Antibody Fv variants against a signal transducing protein from Bacillota

The target was a signal transducing protein from Bacillota: MLKNLIKNLLQAKWEIVFSTQNIEKYAKVKGKLLNNKIKIKTEMCSSGGGQGGGYGFATTYHILVRSEDIHKANEAIHSIC

The starting Fv, numbered sequentially along each chain, was: VH: QVQLQESGPGLVKPSETLSLTCTVSGFSVDGNQWHWVRQAPGKGLEWLGVIYFYDNTVYNTPFTSRLTISVDTSKNQFSLKLSSVTAADTAVYYCARSDFYSLDHWGQGTLVTVSS VL: EIVLTQSPDFQSVTPKEKVTITCRASQSLSKYLHWYQQKPDQSPKLLIKHATTLESGIPSRFSGSGSGTDFTLTINSLEAEDAATYYCQQNVFEPSTFGQGTKLEIK

Backbone model:
Amino acid sequence: MLKNLIKNLLQAKWEIVFSTQNIEKYAKVKGKLLNNKIKIKTEMCSSGGGQGGGYGFATTYHILVRSEDIHKANEAIHSIC
Amino acid sequence: QVQLQESGPGLVKPSETLSLTCTVSGFSVDGNQWHWVRQAPGKGLEWLGVIYFYDNTVYNTPFTSRLTISVDTSKNQFSLKLSSVTAADTAVYYCARSDFYSLDHWGQGTLVTVSS
Amino acid sequence: EIVLTQSPDFQSVTPKEKVTITCRASQSLSKYLHWYQQKPDQSPKLLIKHATTLESGIPSRFSGSGSGTDFTLTINSLEAEDAATYYCQQNVFEPSTFGQGTKLEIK
């Protein structure tokens, strides 16, 4: 019972699985995650005003997954197809 | 061949819920990204939202509180519900498919008028 | 949200002339910009995907160019049937967005 409650609370979290300023990598990784039916959220952070680190005026793109999907997401991201 | 066909009531009263269904043939609804786009008379195209698979949806910002997009795999359909409509929601509503990138197949569109 | 700004909003054009329509994005899209044609009382039709790739069945007088933030749709010898409204669109970032449209009429 307690293990299942803790697992459920952890599954409620969204965690960053990939971050990039490169639109080609962003599009490719997003496609791989969606093709594997993994729920995603996306976030954008502008340099100079956004959350996160980095200097310059480039936009950082974050892809988030549910905590329970992190391992599946990492496998999908590293697949060739 | 791939065909998309919108269906639903053409007249909806203010404050009620607009409900449309897109019937898909030639593809499984389960294997693609499904979009709703609308166009008010004489105006440009407005993207409403997408469903990537049956529970992963993204809505355009003005619609996040009023819009629901869903899939019915048994009927090979996806649907739009837009609550609390006003005259500003009068438009031609299109369903469309994407292969993740471009909207390469479109329905014929259906006019929905919001009027008393 | 990515804003796509088309120019011009409206153009009246003589047949056989070259037409240029531009789309400027508020952020870099790389090549992920698409062009649609919408004739009166019809659904939009995909013309060009990924900035430059002509869809099957689209006449070769249509071409696309550009990358990053500046994109161009060109009609090299306008035909009467090309009277329509043209839209650029991006679908790589959410929400997906369209340009405001460019209406072409024949003189």

All structures were generated by modelling, and every effect on binding was predicted from those models rather than measured.

The first step changed VL tyrosine 32 to threonine and VL phenylalanine 93 to arginine, and predicted affinity was far lower. VL Tyr32 had rested against the target's helical Ile23, Glu24 and Ala27, hydrogen bonding to Glu24, while VL Phe93 lay among target Ile23, Tyr26 and Tyr61. The variant could not be placed reliably. Taking two rings off this largely nonpolar surface was probably the cause, although their shares could not be separated.

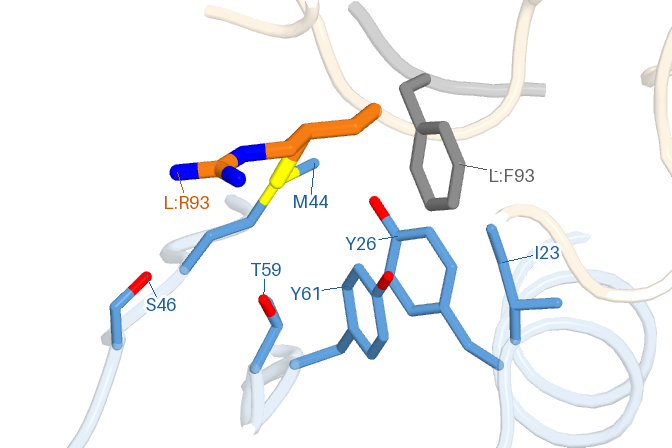
VL phenylalanine 93 to arginine, with the old side chain gray, the new one orange, and target residues including Ile23, Tyr26 and Tyr61 blue. Dashes in these pictures mark polar contacts in a single prediction; only those that persist from model to model count as bonds in the text.

Mutating VH phenylalanine 53 to glutamate was predicted to diminish binding sharply. The ring had lain along the target loop formed by Lys37, Ile38 and Lys39, and no dependable complex emerged without it. An acid might seem suited to two lysines, but this position probably relied on their aliphatic stems and the isoleucine between them.

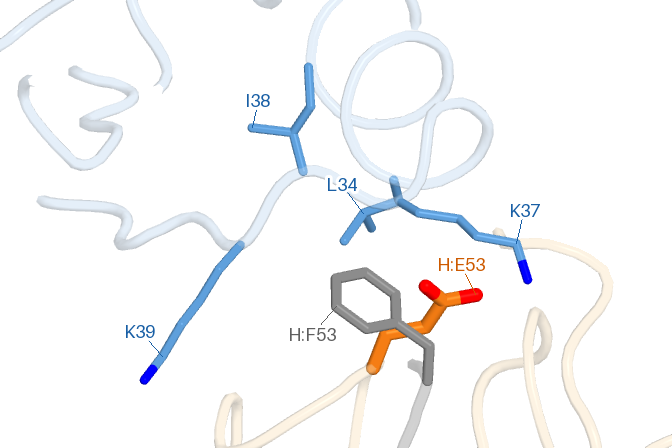
VH phenylalanine 53 to glutamate, beside target Leu34, Lys37, Ile38 and Lys39.

The next step paired VH tyrosine 52 to glutamate with VL glutamate 94 to threonine, and it scored far below the parent sequence. VH Tyr52 had covered target Leu34, and VL Glu94 had made a salt bridge to target Lys30 and a hydrogen bond to target Thr42. Threonine cannot supply that charge, but with the variant's placement uncertain, neither mutation could be singled out.

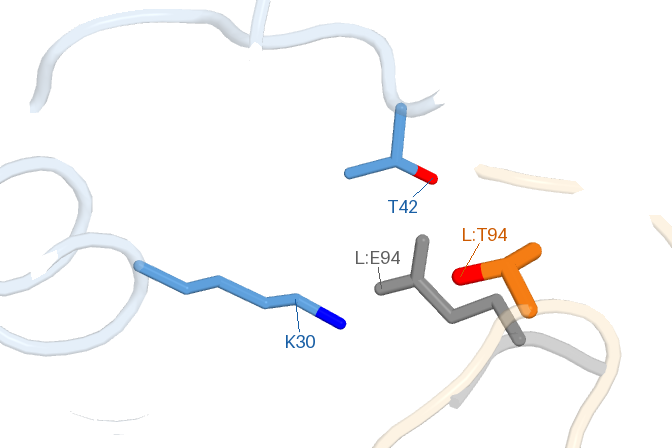
VL glutamate 94 to threonine, with target Lys30 and Thr42.

Changing VL phenylalanine 93 to aspartate alone was expected to give a much weaker binder. There was no trustworthy model of the new complex. The loss suggested that the patch formed by target Ile23, Tyr26 and Tyr61 needed a hydrophobic partner, since a short carboxylate would cover little of it and be costly to bury.

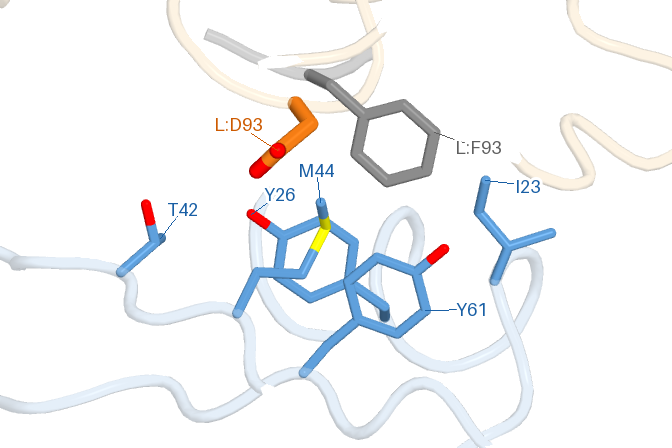
VL phenylalanine 93 to aspartate, near target Ile23, Tyr26 and Tyr61.

VH asparagine 56 to methionine was predicted to boost binding greatly. Asparagine had reached only target Lys39, whereas methionine also met target Leu34 and Ile40. Its longer, flexible, nonpolar side chain apparently bridged the target's helix and loop. VH Phe53 also gained contact with target Leu34, and VH Phe100 with target Asn35, while VL Tyr32 lost its hydrogen bond to target Glu24. This variant became the parent sequence.

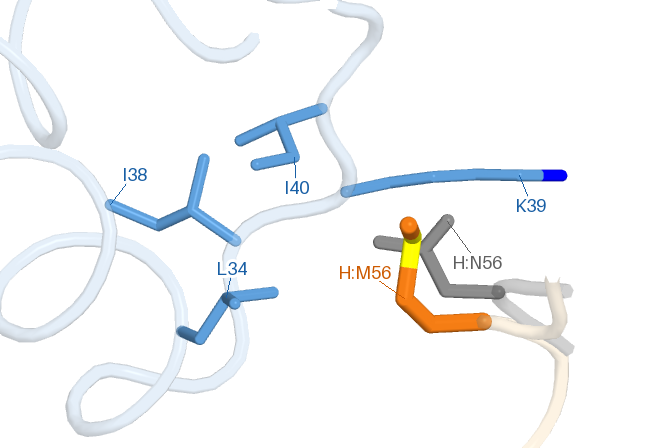
VH asparagine 56 to methionine, with target Leu34, Ile38, Lys39 and Ile40.

A step combining VH phenylalanine 53 to asparagine, VH tyrosine 101 to phenylalanine and VL glutamate 94 to leucine left predicted binding greatly reduced. It removed the ring lying on target Leu34, Lys37 and Ile38, along with the charge paired with target Lys30. VH Tyr101 had only grazed target Ala27, so the other two mutations were the likelier causes, though no reliable structure was available to check this.

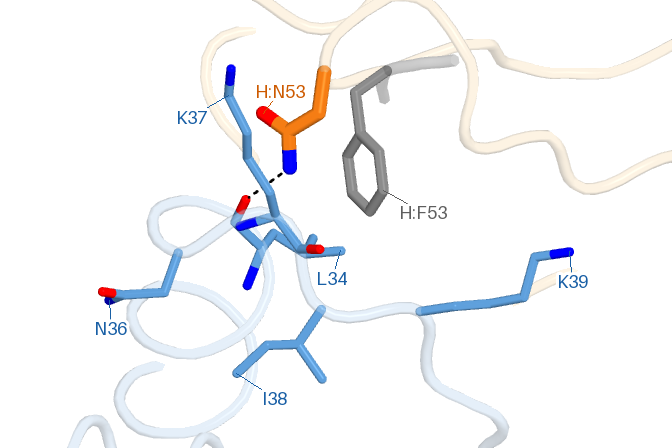
VH phenylalanine 53 to asparagine, beside target Leu34, Lys37 and Ile38.

With VL valine 92 to phenylalanine, predicted affinity was much lower. The backbone hydrogen bond to target Lys30 survived, and the ring added contacts with target Ile23, Tyr26 and Ala27. Nearby, VL Tyr32 regained its hydrogen bond to target Glu24 but came away from target Ile23. The ring may have crowded its neighbours, although the contacts did not account for so large a loss.

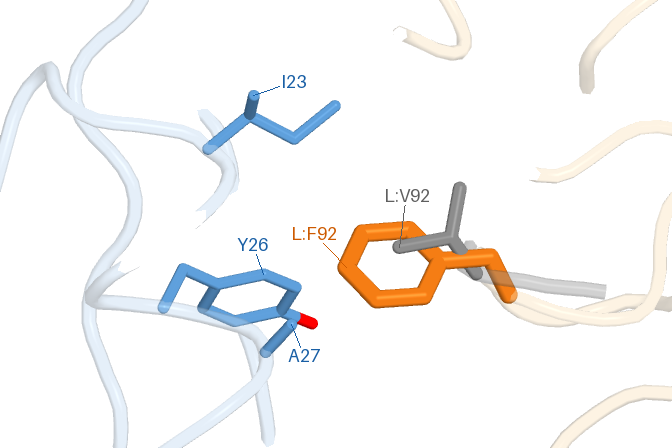
VL valine 92 to phenylalanine, with target Ile23, Tyr26 and Ala27.

VH tyrosine 52 to isoleucine scored far below the parent sequence. Isoleucine only brushed target Leu34, which the tyrosine had covered. VH Met56 also lost that leucine, VH Asp30 lost its salt bridge to target Lys37, and the VL contacts showed mixed gains and losses. Hydrophobicity alone seemed insufficient here, perhaps because the shorter, branched side chain lacked the reach of the ring.

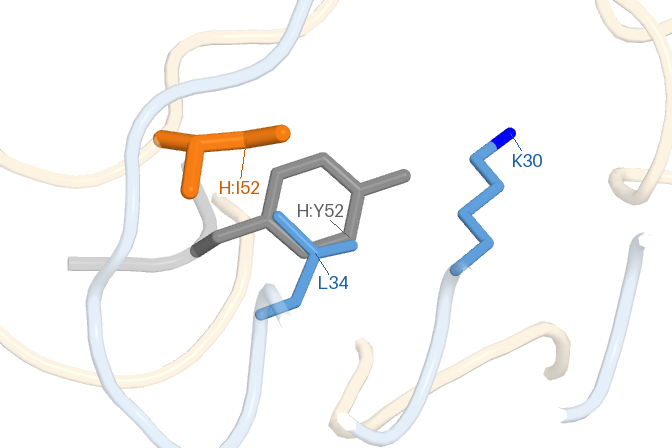
VH tyrosine 52 to isoleucine, with target Lys30 and Leu34.

Together, VH phenylalanine 100 to aspartate and VL serine 28 to phenylalanine improved predicted binding. VH Phe100 had touched target Gly31, Leu34 and Asn35, while the aspartate made no lasting contact. VL Phe28 settled on target Ile23, which the serine had scarcely reached, and VL Val92 replaced VL Ser30 against that residue. Meanwhile VH Tyr101 came to rest on target Ala27 and hydrogen bonded to its backbone. Either the extra nonpolar cover or the newly engaged tyrosine could have explained the gain. Both mutations were carried forward.

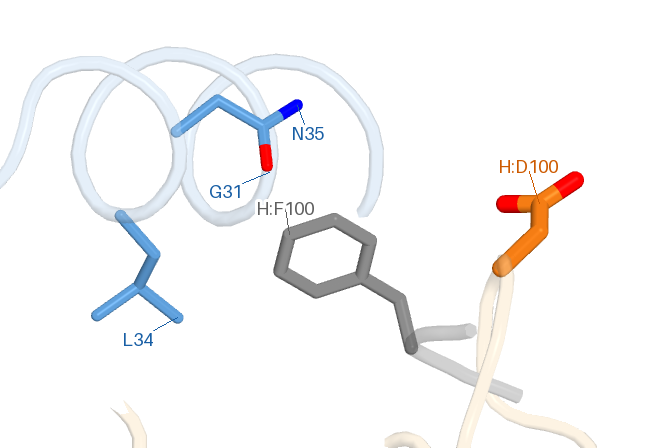
VH phenylalanine 100 to aspartate, with target Gly31, Leu34 and Asn35.

VL valine 92 to tryptophan was expected to make a far weaker binder. The residue kept its backbone hydrogen bond to target Lys30 and traded target Ile23 for Tyr26 and Ala27, while VH Tyr101 lost both its packing and its hydrogen bond at that alanine. Taken with the phenylalanine result, this suggested that a large ring at VL position 92 gained its contacts at the expense of neighbouring residues.

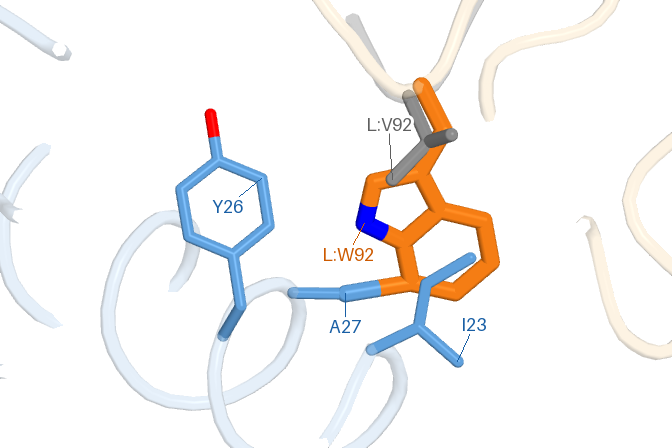
VL valine 92 to tryptophan, with target Ile23, Tyr26 and Ala27.

After VH glutamine 33 to proline, VH tyrosine 54 to proline and VL phenylalanine 28 to arginine, predicted affinity was higher. VH Gln33 had only skimmed target Asn35, and neither VH Tyr54 nor the prolines engaged the target steadily. VL Arg28 kept just a marginal contact with target Ile23, where VL Ser30 returned in place of VL Val92. VL Gln27 picked up target Met44, and VH Asp30 exchanged its salt bridge with target Lys37 for a backbone hydrogen bond. These shifts did not clearly explain the gain, though the prolines may have stiffened their loops. All three mutations entered the parent sequence.

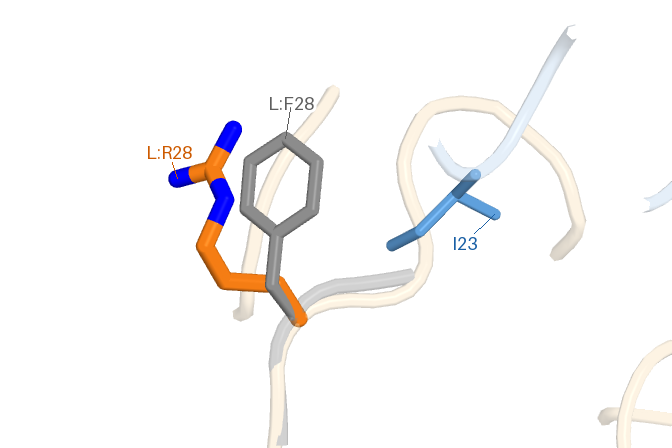
VL phenylalanine 28 to arginine, next to target Ile23.

VH tyrosine 52 to asparagine with VL tyrosine 32 to arginine was predicted to diminish binding severely. The VH ring had covered target Leu34, and the VL ring target Ile23, Glu24 and Ala27. The variant found no well-defined position, plausibly because aromatic contacts were removed from both ends of the helical face at once.

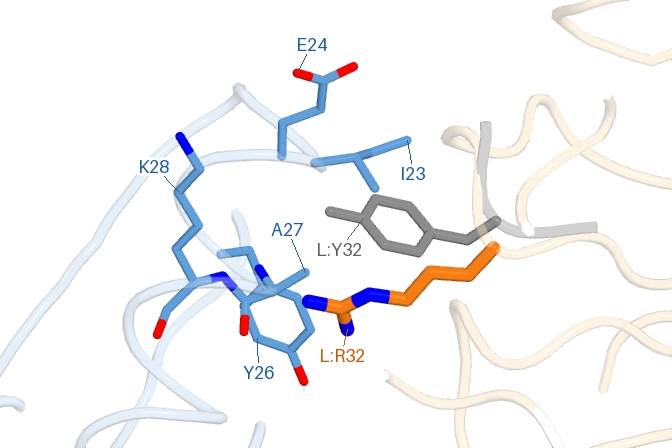
VL tyrosine 32 to arginine, overlaid on the parent's pose near target Ile23, Glu24 and Ala27.

Changing VL glutamate 94 to phenylalanine greatly reduced predicted binding. The salt bridge to target Lys30 was no longer possible, and the complex could not be modelled with confidence. This step isolated a position previously changed only in combination, and the poor results with threonine, leucine and phenylalanine were all consistent with a need for the negative charge.

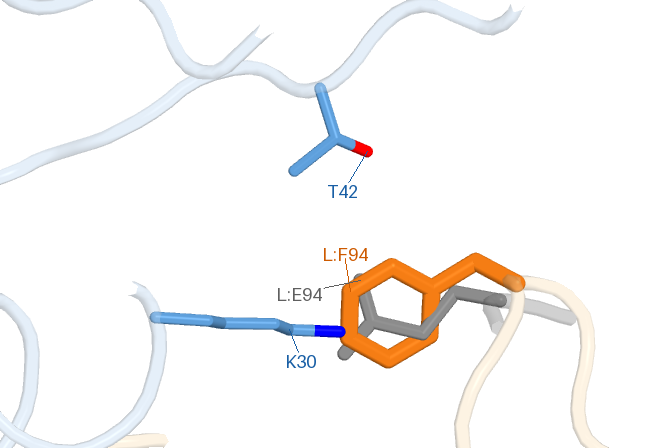
VL glutamate 94 to phenylalanine, overlaid on the parent's pose with target Lys30 and Thr42.

VL glutamine 27 to serine left predicted binding essentially unchanged. Serine gave up the glutamine's contact with target Met44, which therefore appeared to contribute little. The parent sequence kept its glutamine.

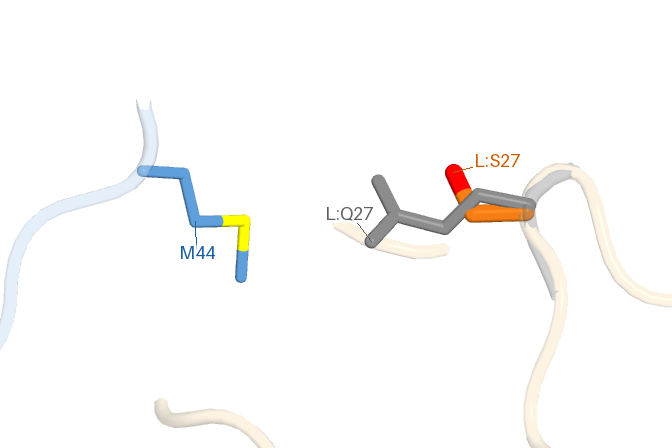
VL glutamine 27 to serine, with target Met44.

The combination of VH tyrosine 52 to glutamate, VH phenylalanine 53 to asparagine and VH methionine 56 to asparagine scored below the parent sequence. VH Glu52 still lay against target Leu34, but VH Asn53 hardly reached target Lys37 and Ile38, and VH Asn56 retained only target Lys39. VL Glu94 regained its hydrogen bond to target Thr42. Thinner nonpolar packing probably caused the decline, although the contacts did not explain why it was milder than in earlier steps at VH positions 52 and 53.

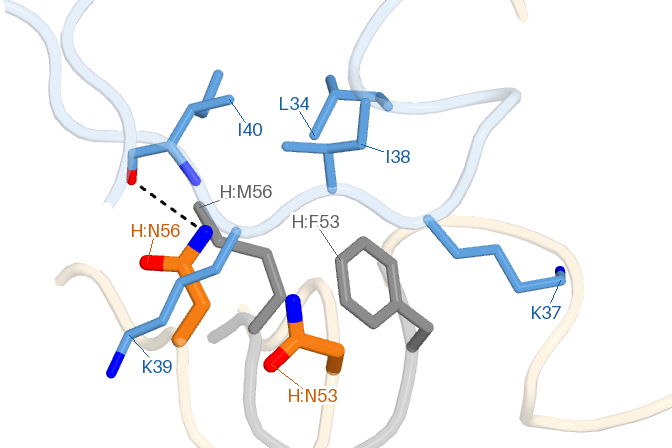
VH phenylalanine 53 to asparagine and VH methionine 56 to asparagine, with target Leu34 and Lys37 through Ile40.

The best design overall came from the eleventh step and was expected to be a much stronger binder than the start. It carried VH Pro33, Pro54, Met56 and Asp100 together with VL Arg28, and its interface was modelled with confidence.

Its sequence was: VH: QVQLQESGPGLVKPSETLSLTCTVSGFSVDGNPWHWVRQAPGKGLEWLGVIYFPDMTVYNTPFTSRLTISVDTSKNQFSLKLSSVTAADTAVYYCARSDDYSLDHWGQGTLVTVSS VL: EIVLTQSPDFQSVTPKEKVTITCRASQRLSKYLHWYQQKPDQSPKLLIKHATTLESGIPSRFSGSGSGTDFTLTINSLEAEDAATYYCQQNVFEPSTFGQGTKLEIK

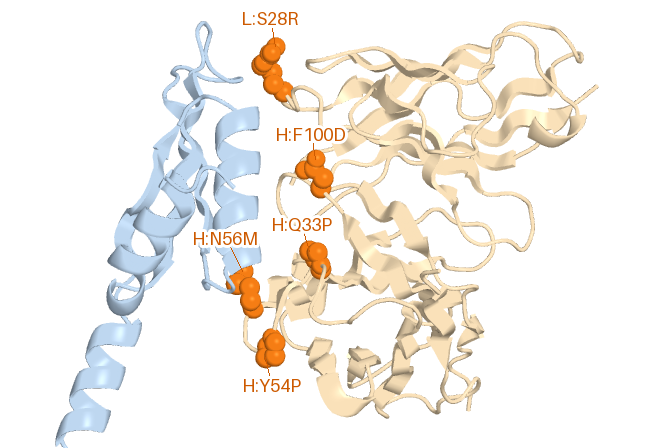
The whole final complex, with the target pale blue, the Fv pale orange, and side chains that differ from the start as orange spheres.

Overall, the predictions favored a binder that covered two largely nonpolar patches on the target and paired an acid with its Lys30. For target Leu34 and the loop from Lys37 to Ile40, that meant aromatic rings at VH 52 and 53 and a long, flexible hydrophobic side chain at VH 56, where methionine gave the only gain traceable to a single mutation. Around target Ile23, Tyr26, Ala27 and Tyr61, it meant aromatics at VL 32 and 93, with VH Tyr101 hydrogen bonding to the target backbone alongside. Target Lys30 was best served by glutamate at VL 94 and the backbone of a compact valine at VL 92.

The predictions went against swapping the rings at VH 52 and 53 or VL 32 and 93 for smaller or charged residues, though VL 32 was only changed in combination. They also disfavored removing the acid at VL 94 or putting a bulky aromatic at VL 92. VL 27 tolerated a shorter side chain, while the two VH prolines, VH Asp100 and VL Arg28 were supported only in the combinations in which they were tried.